The binder covers a patch of an Actinomycetes mRNA interferase where exposed leucines near the C-terminus, a short strand and a tryptophan-bearing helix form a largely nonpolar surface with charged edges.

Target sequence: MRRGEIHLADLGDPVGDEQALARPVLVLSAQPWLDSRPPVVAVVPITRTPGESPTHVEIEPGGSGLAATSYAKCEDLRAISPERLGRHFGIADDVVMTRIELITKRLLGLS

Starting binder, a helical miniprotein: SMSFAEFRRKLELLLIVFLQMNLTKEEREKIPEAYEDLFEEHEERFSENGEEGEVMKEIAKEMEEAFEEYEESQ

In silico complex, binder last:
Amino acid sequence: MRRGEIHLADLGDPVGDEQALARPVLVLSAQPWLDSRPPVVAVVPITRTPGESPTHVEIEPGGSGLAATSYAKCEDLRAISPERLGRHFGIADDVVMTRIELITKRLLGLS
Amino acid sequence: SMSFAEFRRKLELLLIVFLQMNLTKEEREKIPEAYEDLFEEHEERFSENGEEGEVMKEIAKEMEEAFEEYEESQ
Repeated sequence: MRRGEIHLADLGDPVGDEQALARPVLVLSAQPWLDSRPPVVAVVPITRTPGESPTHVEIEPGGSGLAATSYAKCEDLRAISPERLGRHFGIADDVVMTRIELITKRLLGLS
Repeated sequence: SMSFAEFRRKLELLLIVFLQMNLTKEEREKIPEAYEDLFEEHEERFSENGEEGEVMKEIAKEMEEAFEEYEESQ
């Protein structure tokens, strides 16, 4: 598994709902963490719904394997078991990854 | 002004980023400070003996273990 890969993932119940919501997610964990056989990995959920939030990062089709322009929701970063990662779509480019890291750090006051 | 859910969420994000992301030494050293500031500003707003208090104790334990493990690896 490589940093920046986009997979279909079962994110479980959102809130009070039993239906699993399978959505594309972007793997954000650093490569040394991924190589350690980790119990969880950090992922950013991806949506097709455009929003006005400054914490969303646009991802174009192509190397990502996504069918349409999509948006990584950095504010929804979460840790999930790698066992919940399914179908591999593709990989995000370095520009997308840099933007996601920057926004995630800013959300936490680190930059 | 921060709800317990927002408070818990921010603590969880700090842990995820501390353990799993590429950080400079300066960025990584900011996380224990951010955790302490967030916890000190908000902990007395939430019941120590209720469900929120139990969640706070679990998060604090995880954070302290993560910080200790990092220091031991230095």

All structures and binding outcomes here are computed, not measured. Each step edits the parent, the best design so far. Edited residues belong to the binder, and the partners they touch belong to the target.

## Step 1

Problem: Leu13 packs against Leu77 and Leu108, Val17 against Leu108, and Glu27 forms a salt bridge with Lys105. Are L13Y, V17T and E27Q expected to increase affinity?

Solution: No; a large decrease is expected, and no reliable pose emerges. Adding hydroxyls beside leucines and removing a charge could each be costly.

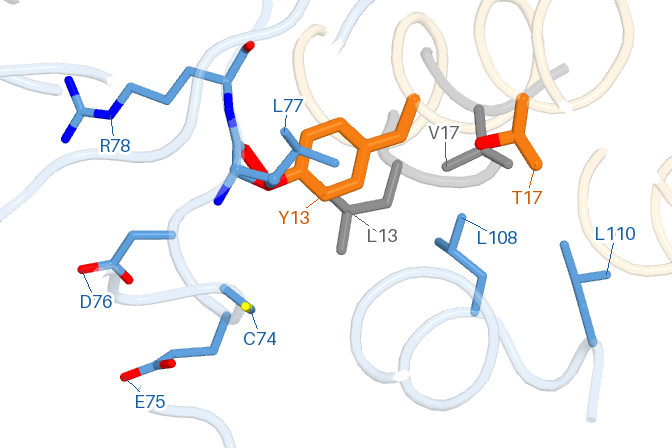
L13Y and V17T near target Leu77 and Leu108, with old side chains gray, new ones orange and target residues blue. Each close-up shows one of several predicted models, with close polar atoms joined by dashes; the text goes by what most predictions agree on, which may be fewer bonds.

## Step 2

Problem: Leu19 rests on Trp33. Gln20 hydrogen-bonds to Ser29, Trp33 and the Ala42 backbone, and Lys30 to the Leu110 backbone. Is the L19I, Q20V, K30V variant better, worse or tied?

Solution: Far worse, by prediction, with its placement uncertain. Valine cannot make those side-chain hydrogen bonds, which may explain the drop.

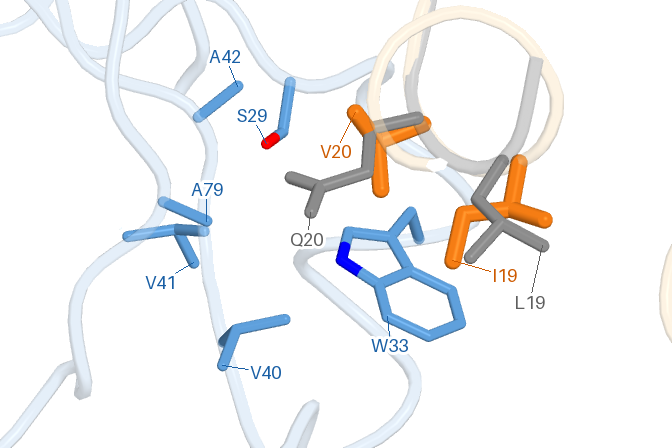
Q20V and L19I near target Ser29, Trp33 and Ala42.

## Step 3

Problem: Arg9 hydrogen-bonds to the backbone of Asp76 and Leu77, while Leu14 lies against Leu108. What do R9E and L14V do to binding?

Solution: They are predicted to impair it severely, leaving no trustworthy pose. Glutamate may be repelled by the target's Glu75 and Asp76, and valine has less reach than leucine.

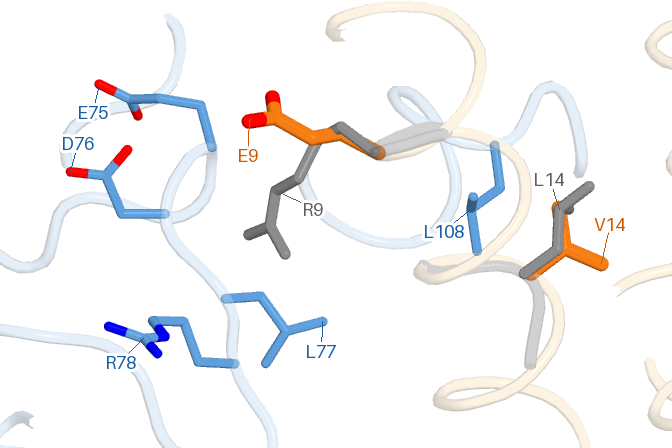
R9E and L14V near target Asp76, Leu77 and Leu108.

## Step 4

Problem: Glu27 pairs with Lys105, and Ile31 packs on Leu110. Do E27D and I31L improve complementarity?

Solution: No, predicted binding worsens sharply, and the complex cannot be modelled with confidence. Both edits preserve chemistry, so side-chain length or branching may matter here.

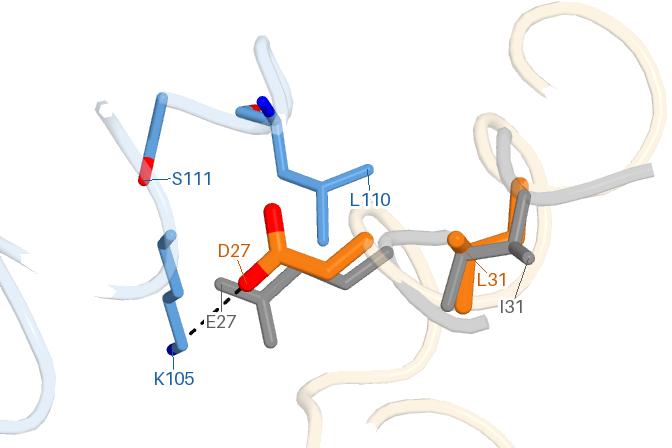
E27D and I31L near target Lys105 and Leu110.

## Step 5

Problem: Lys10, in the binder's first helix, only grazes Leu108. Would you expect K10R to help the binder engage the target?

Solution: Yes, it should help. Arg10 packs on Leu108 and hydrogen-bonds to the Leu107 backbone, probably because its guanidinium reaches farther than lysine's amine. This variant becomes the parent.

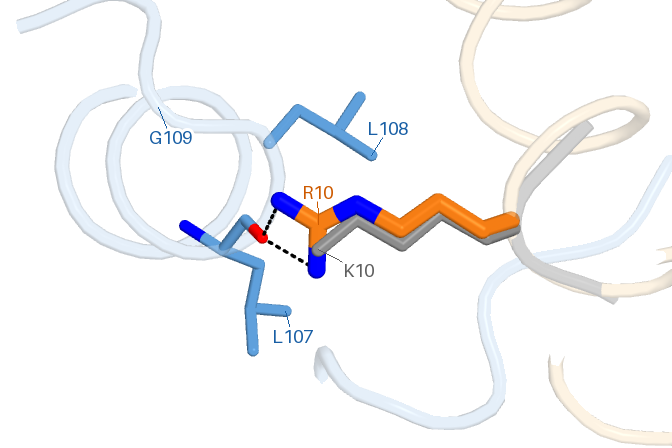
K10R near target Leu107 and Leu108.

## Step 6

Problem: Leu13 contacts Leu77 and Leu108, and Lys30 packs on Leu110 and bonds to its backbone. Are L13M and K30Q expected to raise affinity?

Solution: Yes, an increase is expected, and both carry forward. Met13 keeps the same partners, while Gln30 bonds to the Ser111 backbone instead. Binder Ile16 gains contact with Ala42, although binder Arg10 and Asn22 lose hydrogen bonds to Leu107 and Lys105. Flexible methionine may let the helix settle more closely, but neither edit is tested alone.

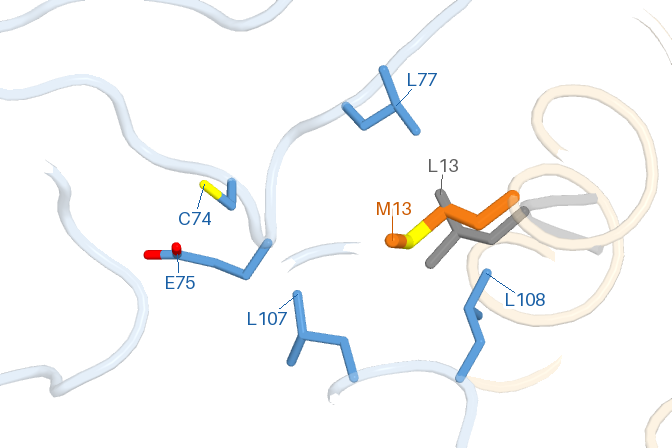
L13M near target Leu77, Leu107 and Leu108.

## Step 7

Problem: Leu19 touches Trp33, and Gln20 nestles among Ser29, Trp33, Val41 and Ala42. Do L19F and Q20K make the design better, worse or no different?

Solution: Much worse in the prediction, which finds no dependable pose. Lysine would put a charge in a snug site and cannot accept hydrogen bonds as glutamine does. Phenylalanine's bulk may also contribute.

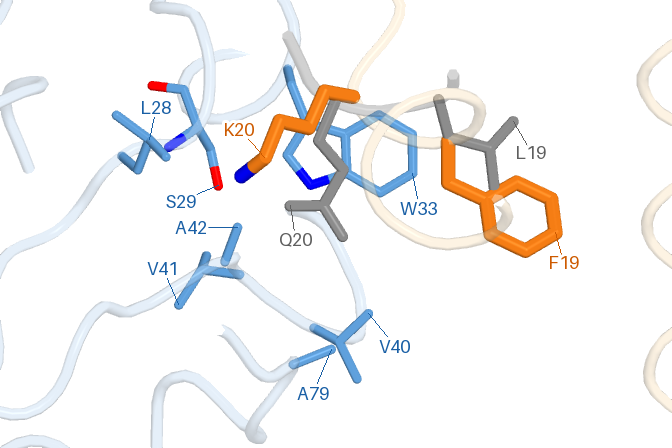
Q20K and L19F, laid onto the parent's pose, near target Ser29, Trp33 and Ala42.

## Step 8

Problem: Arg9 now forms a salt bridge with Asp76, Leu14 packs on Leu108, and Glu54, in the third helix, has no lasting target contact. How do R9H, L14M and E54K affect binding?

Solution: They enhance predicted binding and join the parent. His9 packs on Asp76 and hydrogen-bonds to the Leu77 backbone, Met14 stays on Leu108, and Lys54 makes no stable contact. Binder Met13 also reaches Leu107, so fuller coverage of the leucines is a plausible reason.

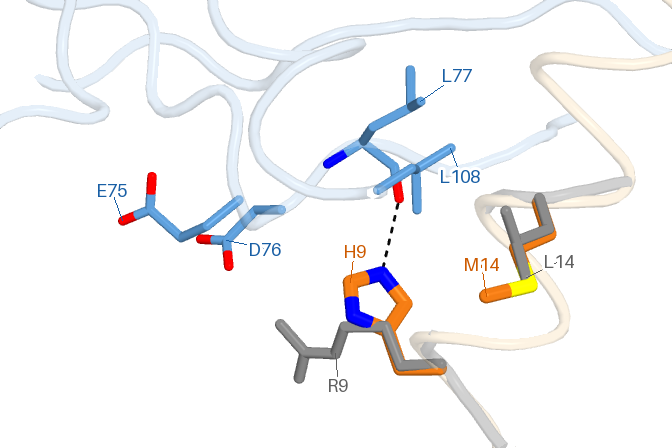
R9H and L14M near target Asp76, Leu77 and Leu108.

## Step 9

Problem: Val17 packs on Leu108, which Ala34 only brushes. Do V17L and A34D improve the fit?

Solution: No, modelled binding worsens greatly. Leu17 still meets Leu108, and Asp34 skims Leu108, Gly109 and Leu110. Binder Gln30 gains Leu110, but binder His9 loses its contacts and Ile16 leaves Ala42. The larger leucine may shift the helix, or the acid may suit its nonpolar surroundings poorly.

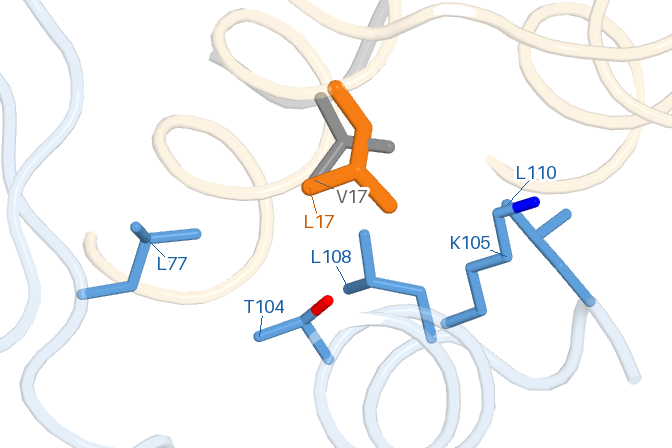
V17L near target Leu77, Thr104 and Leu108.

## Step 10

Problem: Ile16 fits against Ala42, Leu77, Arg78 and Ala79, and Leu19 against Trp33. Would you expect I16F and L19M to help engagement?

Solution: No, they should hinder it greatly. Met19 keeps Trp33, but Phe16 packs only on Arg78 and Ala79. The ring probably cannot settle into the space that isoleucine fills.

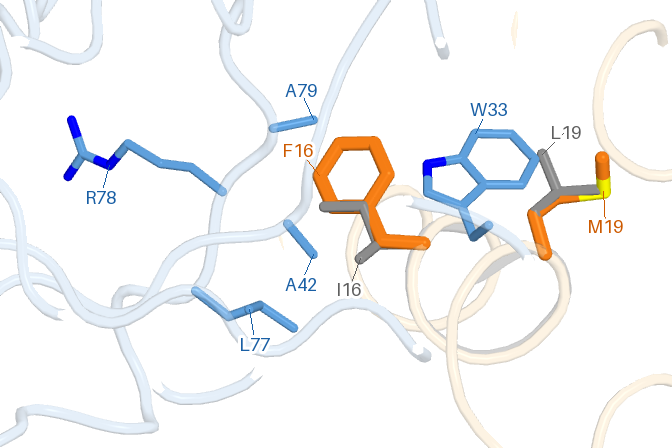
I16F and L19M near target Trp33, Ala42, Leu77 and Ala79.

## Step 11

Problem: Met14 lies against Leu108. Is M14A expected to increase affinity?

Solution: No; a decrease is expected. Ala14 hardly reaches Leu108, and binder Met13 loses its packing there too. This single edit suggests that position 14 needs enough length to cover the leucine.

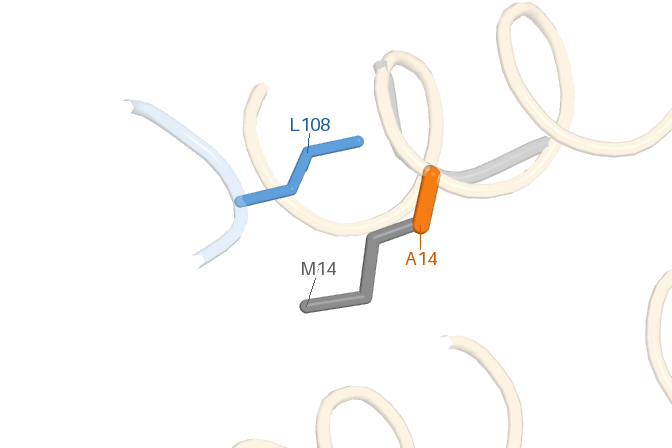
M14A beside target Leu108.

## Step 12

Problem: Arg10 now only brushes Leu107 and Leu108, Gln20 bonds to Ser29, Trp33 and Ala42, and Glu27 pairs with Lys105. Do R10H, Q20V and E27Q come out better, worse or tied?

Solution: Far worse, as computed, without a credible pose. Removing both the glutamine's hydrogen bonds and the salt bridge is a likely cause, though histidine's share is unknown.

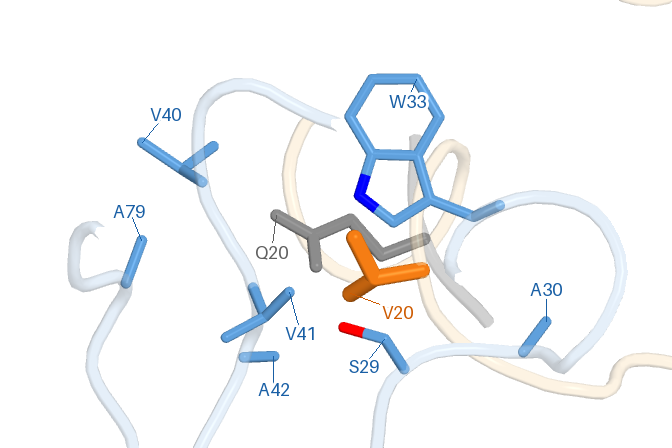
Q20V near target Ser29, Trp33 and Ala42.

## Step 13

Problem: Met13 covers Leu77, Leu107 and Leu108, and Gln20 occupies its site by Trp33. Asn22, in the loop after the first helix, lightly touches Ala30, Glu101 and Lys105. What do M13R, Q20F and N22P do to binding?

Solution: They are predicted to impair it heavily, and the pose is unresolved. A charge among leucines, lost hydrogen bonds and a stiffened loop are all possible causes.

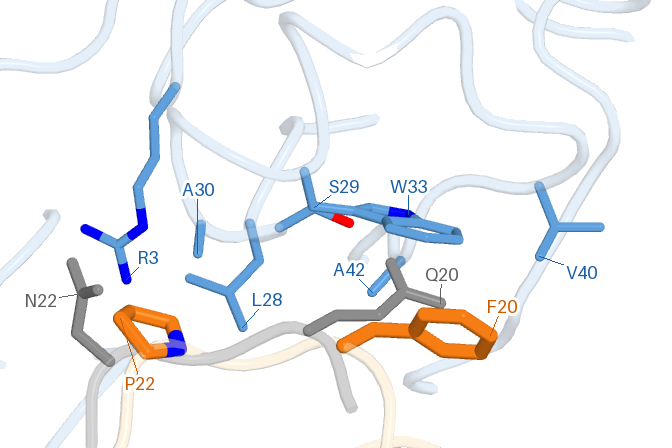
Q20F and N22P near target Ser29, Ala30 and Trp33.

## Step 14

Problem: Leu23, in the same loop, has only a glancing contact with Lys105. Does L23R improve complementarity?

Solution: No, predicted binding becomes far worse. Arg23 also just grazes Lys105. Binder Ile16 loses Ala42, while binder Met21 gains Thr104 and Asn22 a backbone hydrogen bond to Lys105. These shifts do not explain so large a drop; charge repulsion or a disturbed binder loop might.

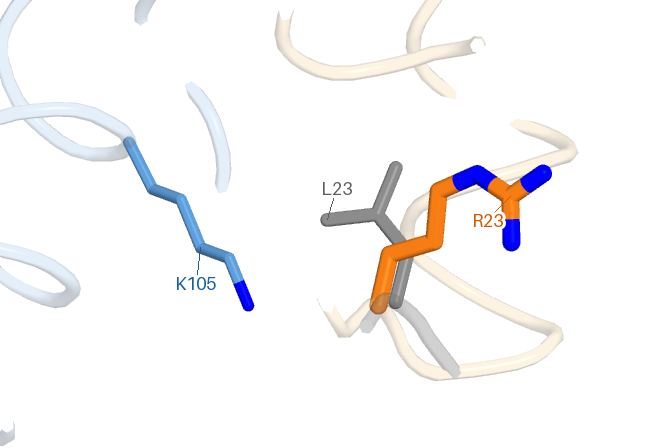
L23R beside target Lys105.

## Step 15

Problem: Phe4 makes no persistent target contact, Met13 spans Leu77, Leu107 and Leu108, and Gln30 bonds to the Ser111 backbone. Would you expect F4Y, M13L and Q30E to help?

Solution: No, they should hinder engagement considerably. Tyr4 stays off the target and Glu30 adds a hydrogen bond to Ser111, but Leu13 retains only Leu77. Binder His9 loses its contacts and Ile16 loses Ala42, though Met21 gains Thr104. Looser seating of the first helix may outweigh the gains.

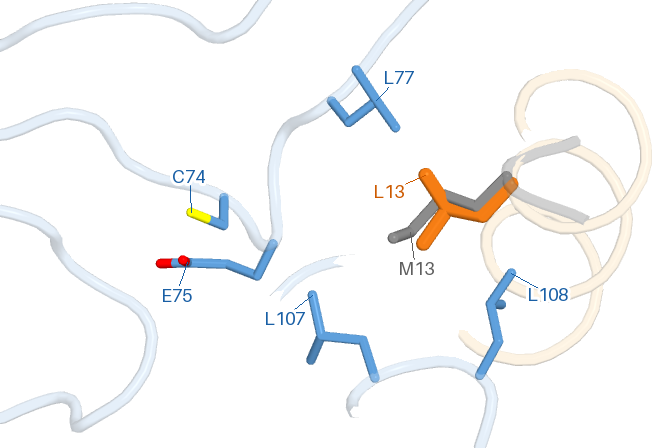
M13L near target Leu77, Leu107 and Leu108.

## Step 16

Problem: His9 packs on Asp76 and bonds to the Leu77 backbone. Is H9R expected to increase affinity?

Solution: No; essentially no change is expected, so the parent stays. Arg9 merely brushes Glu75, while binder Met13 picks up Glu75 and Met21 picks up Thr104, perhaps compensating. Histidine alone is therefore unlikely to account for the gain in step 8.

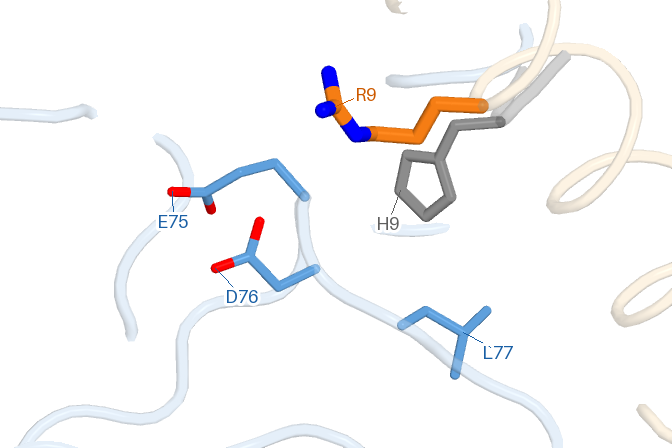
H9R near target Glu75, Asp76 and Leu77.

## Step 17

Problem: Asn22 skims Ala30, Glu101 and Lys105, while Arg28 and Glu36, in the binder's second helix, have no steady partners. Is the N22E, R28K, E36K variant better, worse or tied?

Solution: Better, by prediction, and it becomes the parent. Glu22 packs on the target's Ala30, and neither lysine makes a lasting contact. The longer side chain at 22 may help, but so may changes in the binder's charge pattern or stability.

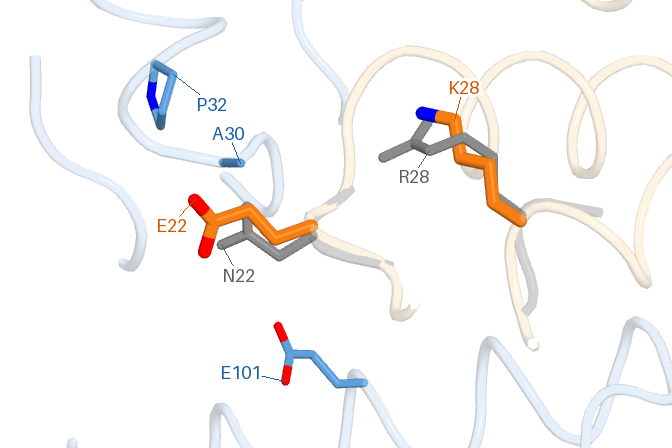
N22E and R28K with target Ala30, Pro32 and Glu101.

## Step 18

Problem: Leu19 rests on Trp33, Gln20 hydrogen-bonds to Ser29, Trp33 and Ala42, and Ala34 grazes Leu108. What do L19I, Q20F and A34I do to binding?

Solution: They impair predicted binding. Ile19 loses Trp33. Phe20 packs on Trp33, Val40 and Ala42 and keeps a backbone-to-backbone bond with Ala30, but lacks glutamine's other hydrogen bonds. Ile34 packs on Gly109 and Leu110, and binder Gln30 gains Leu110, apparently too little to offset the losses.

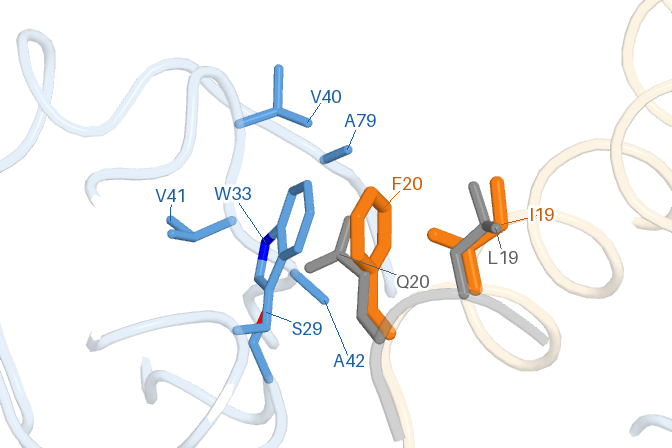
Q20F and L19I near target Trp33, Val40 and Ala42.

## Step 19

Problem: Met13 lies across Leu77, Leu107 and Leu108, and Ile16 contacts Ala42, Leu77, Arg78 and Ala79. Do M13Q and I16F improve complementarity?

Solution: No, computed binding worsens greatly. Gln13 hydrogen-bonds to the backbone of Glu75 and Leu77, but packs only on Leu77. Phe16 again loses Ala42 and Leu77. The new polar bonds seem a poor exchange for nonpolar packing.

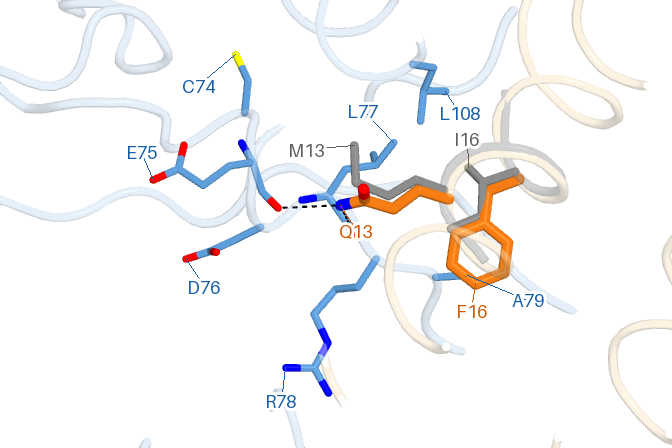
M13Q and I16F near target Glu75, Leu77, Ala79 and Leu108.

## What the target wants

The best design comes from step 17 and carries R9H, K10R, L13M, L14M, N22E, R28K, K30Q, E36K and E54K. It is predicted to bind far better than the start, with a confidently modelled interface.

Final binder: SMSFAEFRHRLEMMLIVFLQMELTKEEKEQIPEAYKDLFEEHEERFSENGEEGKVMKEIAKEMEEAFEEYEESQ

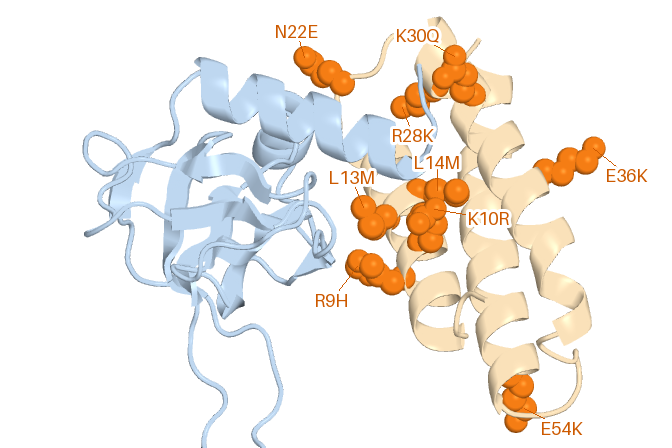
The final complex, with the target pale blue, the binder pale orange and side chains that differ from the start as orange spheres.

The predictions favor a closely fitted nonpolar face on the binder's first helix: flexible methionines at 13 and 14 and a compact valine at 17 against target Leu108, isoleucine at 16 against Ala42 and Leu77 to Ala79, and leucine at 19 on Trp33. Binder Met21 extends this face to Leu28 and Glu101, and Ile31 covers Leu110.

Among polar binder positions, they favor glutamine at 20 for its hydrogen bonds to Ser29, Trp33 and Ala42, and glutamate at 27 opposite Lys105. At the edges, arginine is preferred to lysine at 10, and either histidine or arginine serves at 9. The best design also sets Glu22 against target Ala30 and Gln30 against target Ser111.

The predictions argue against alanine at 14 and arginine at 23, each tested alone. With less certainty, since these edits came in groups, they also disfavor replacing Gln20 or Glu27, an acid at 9, an aromatic ring at 16, and polar side chains at 13 or 17.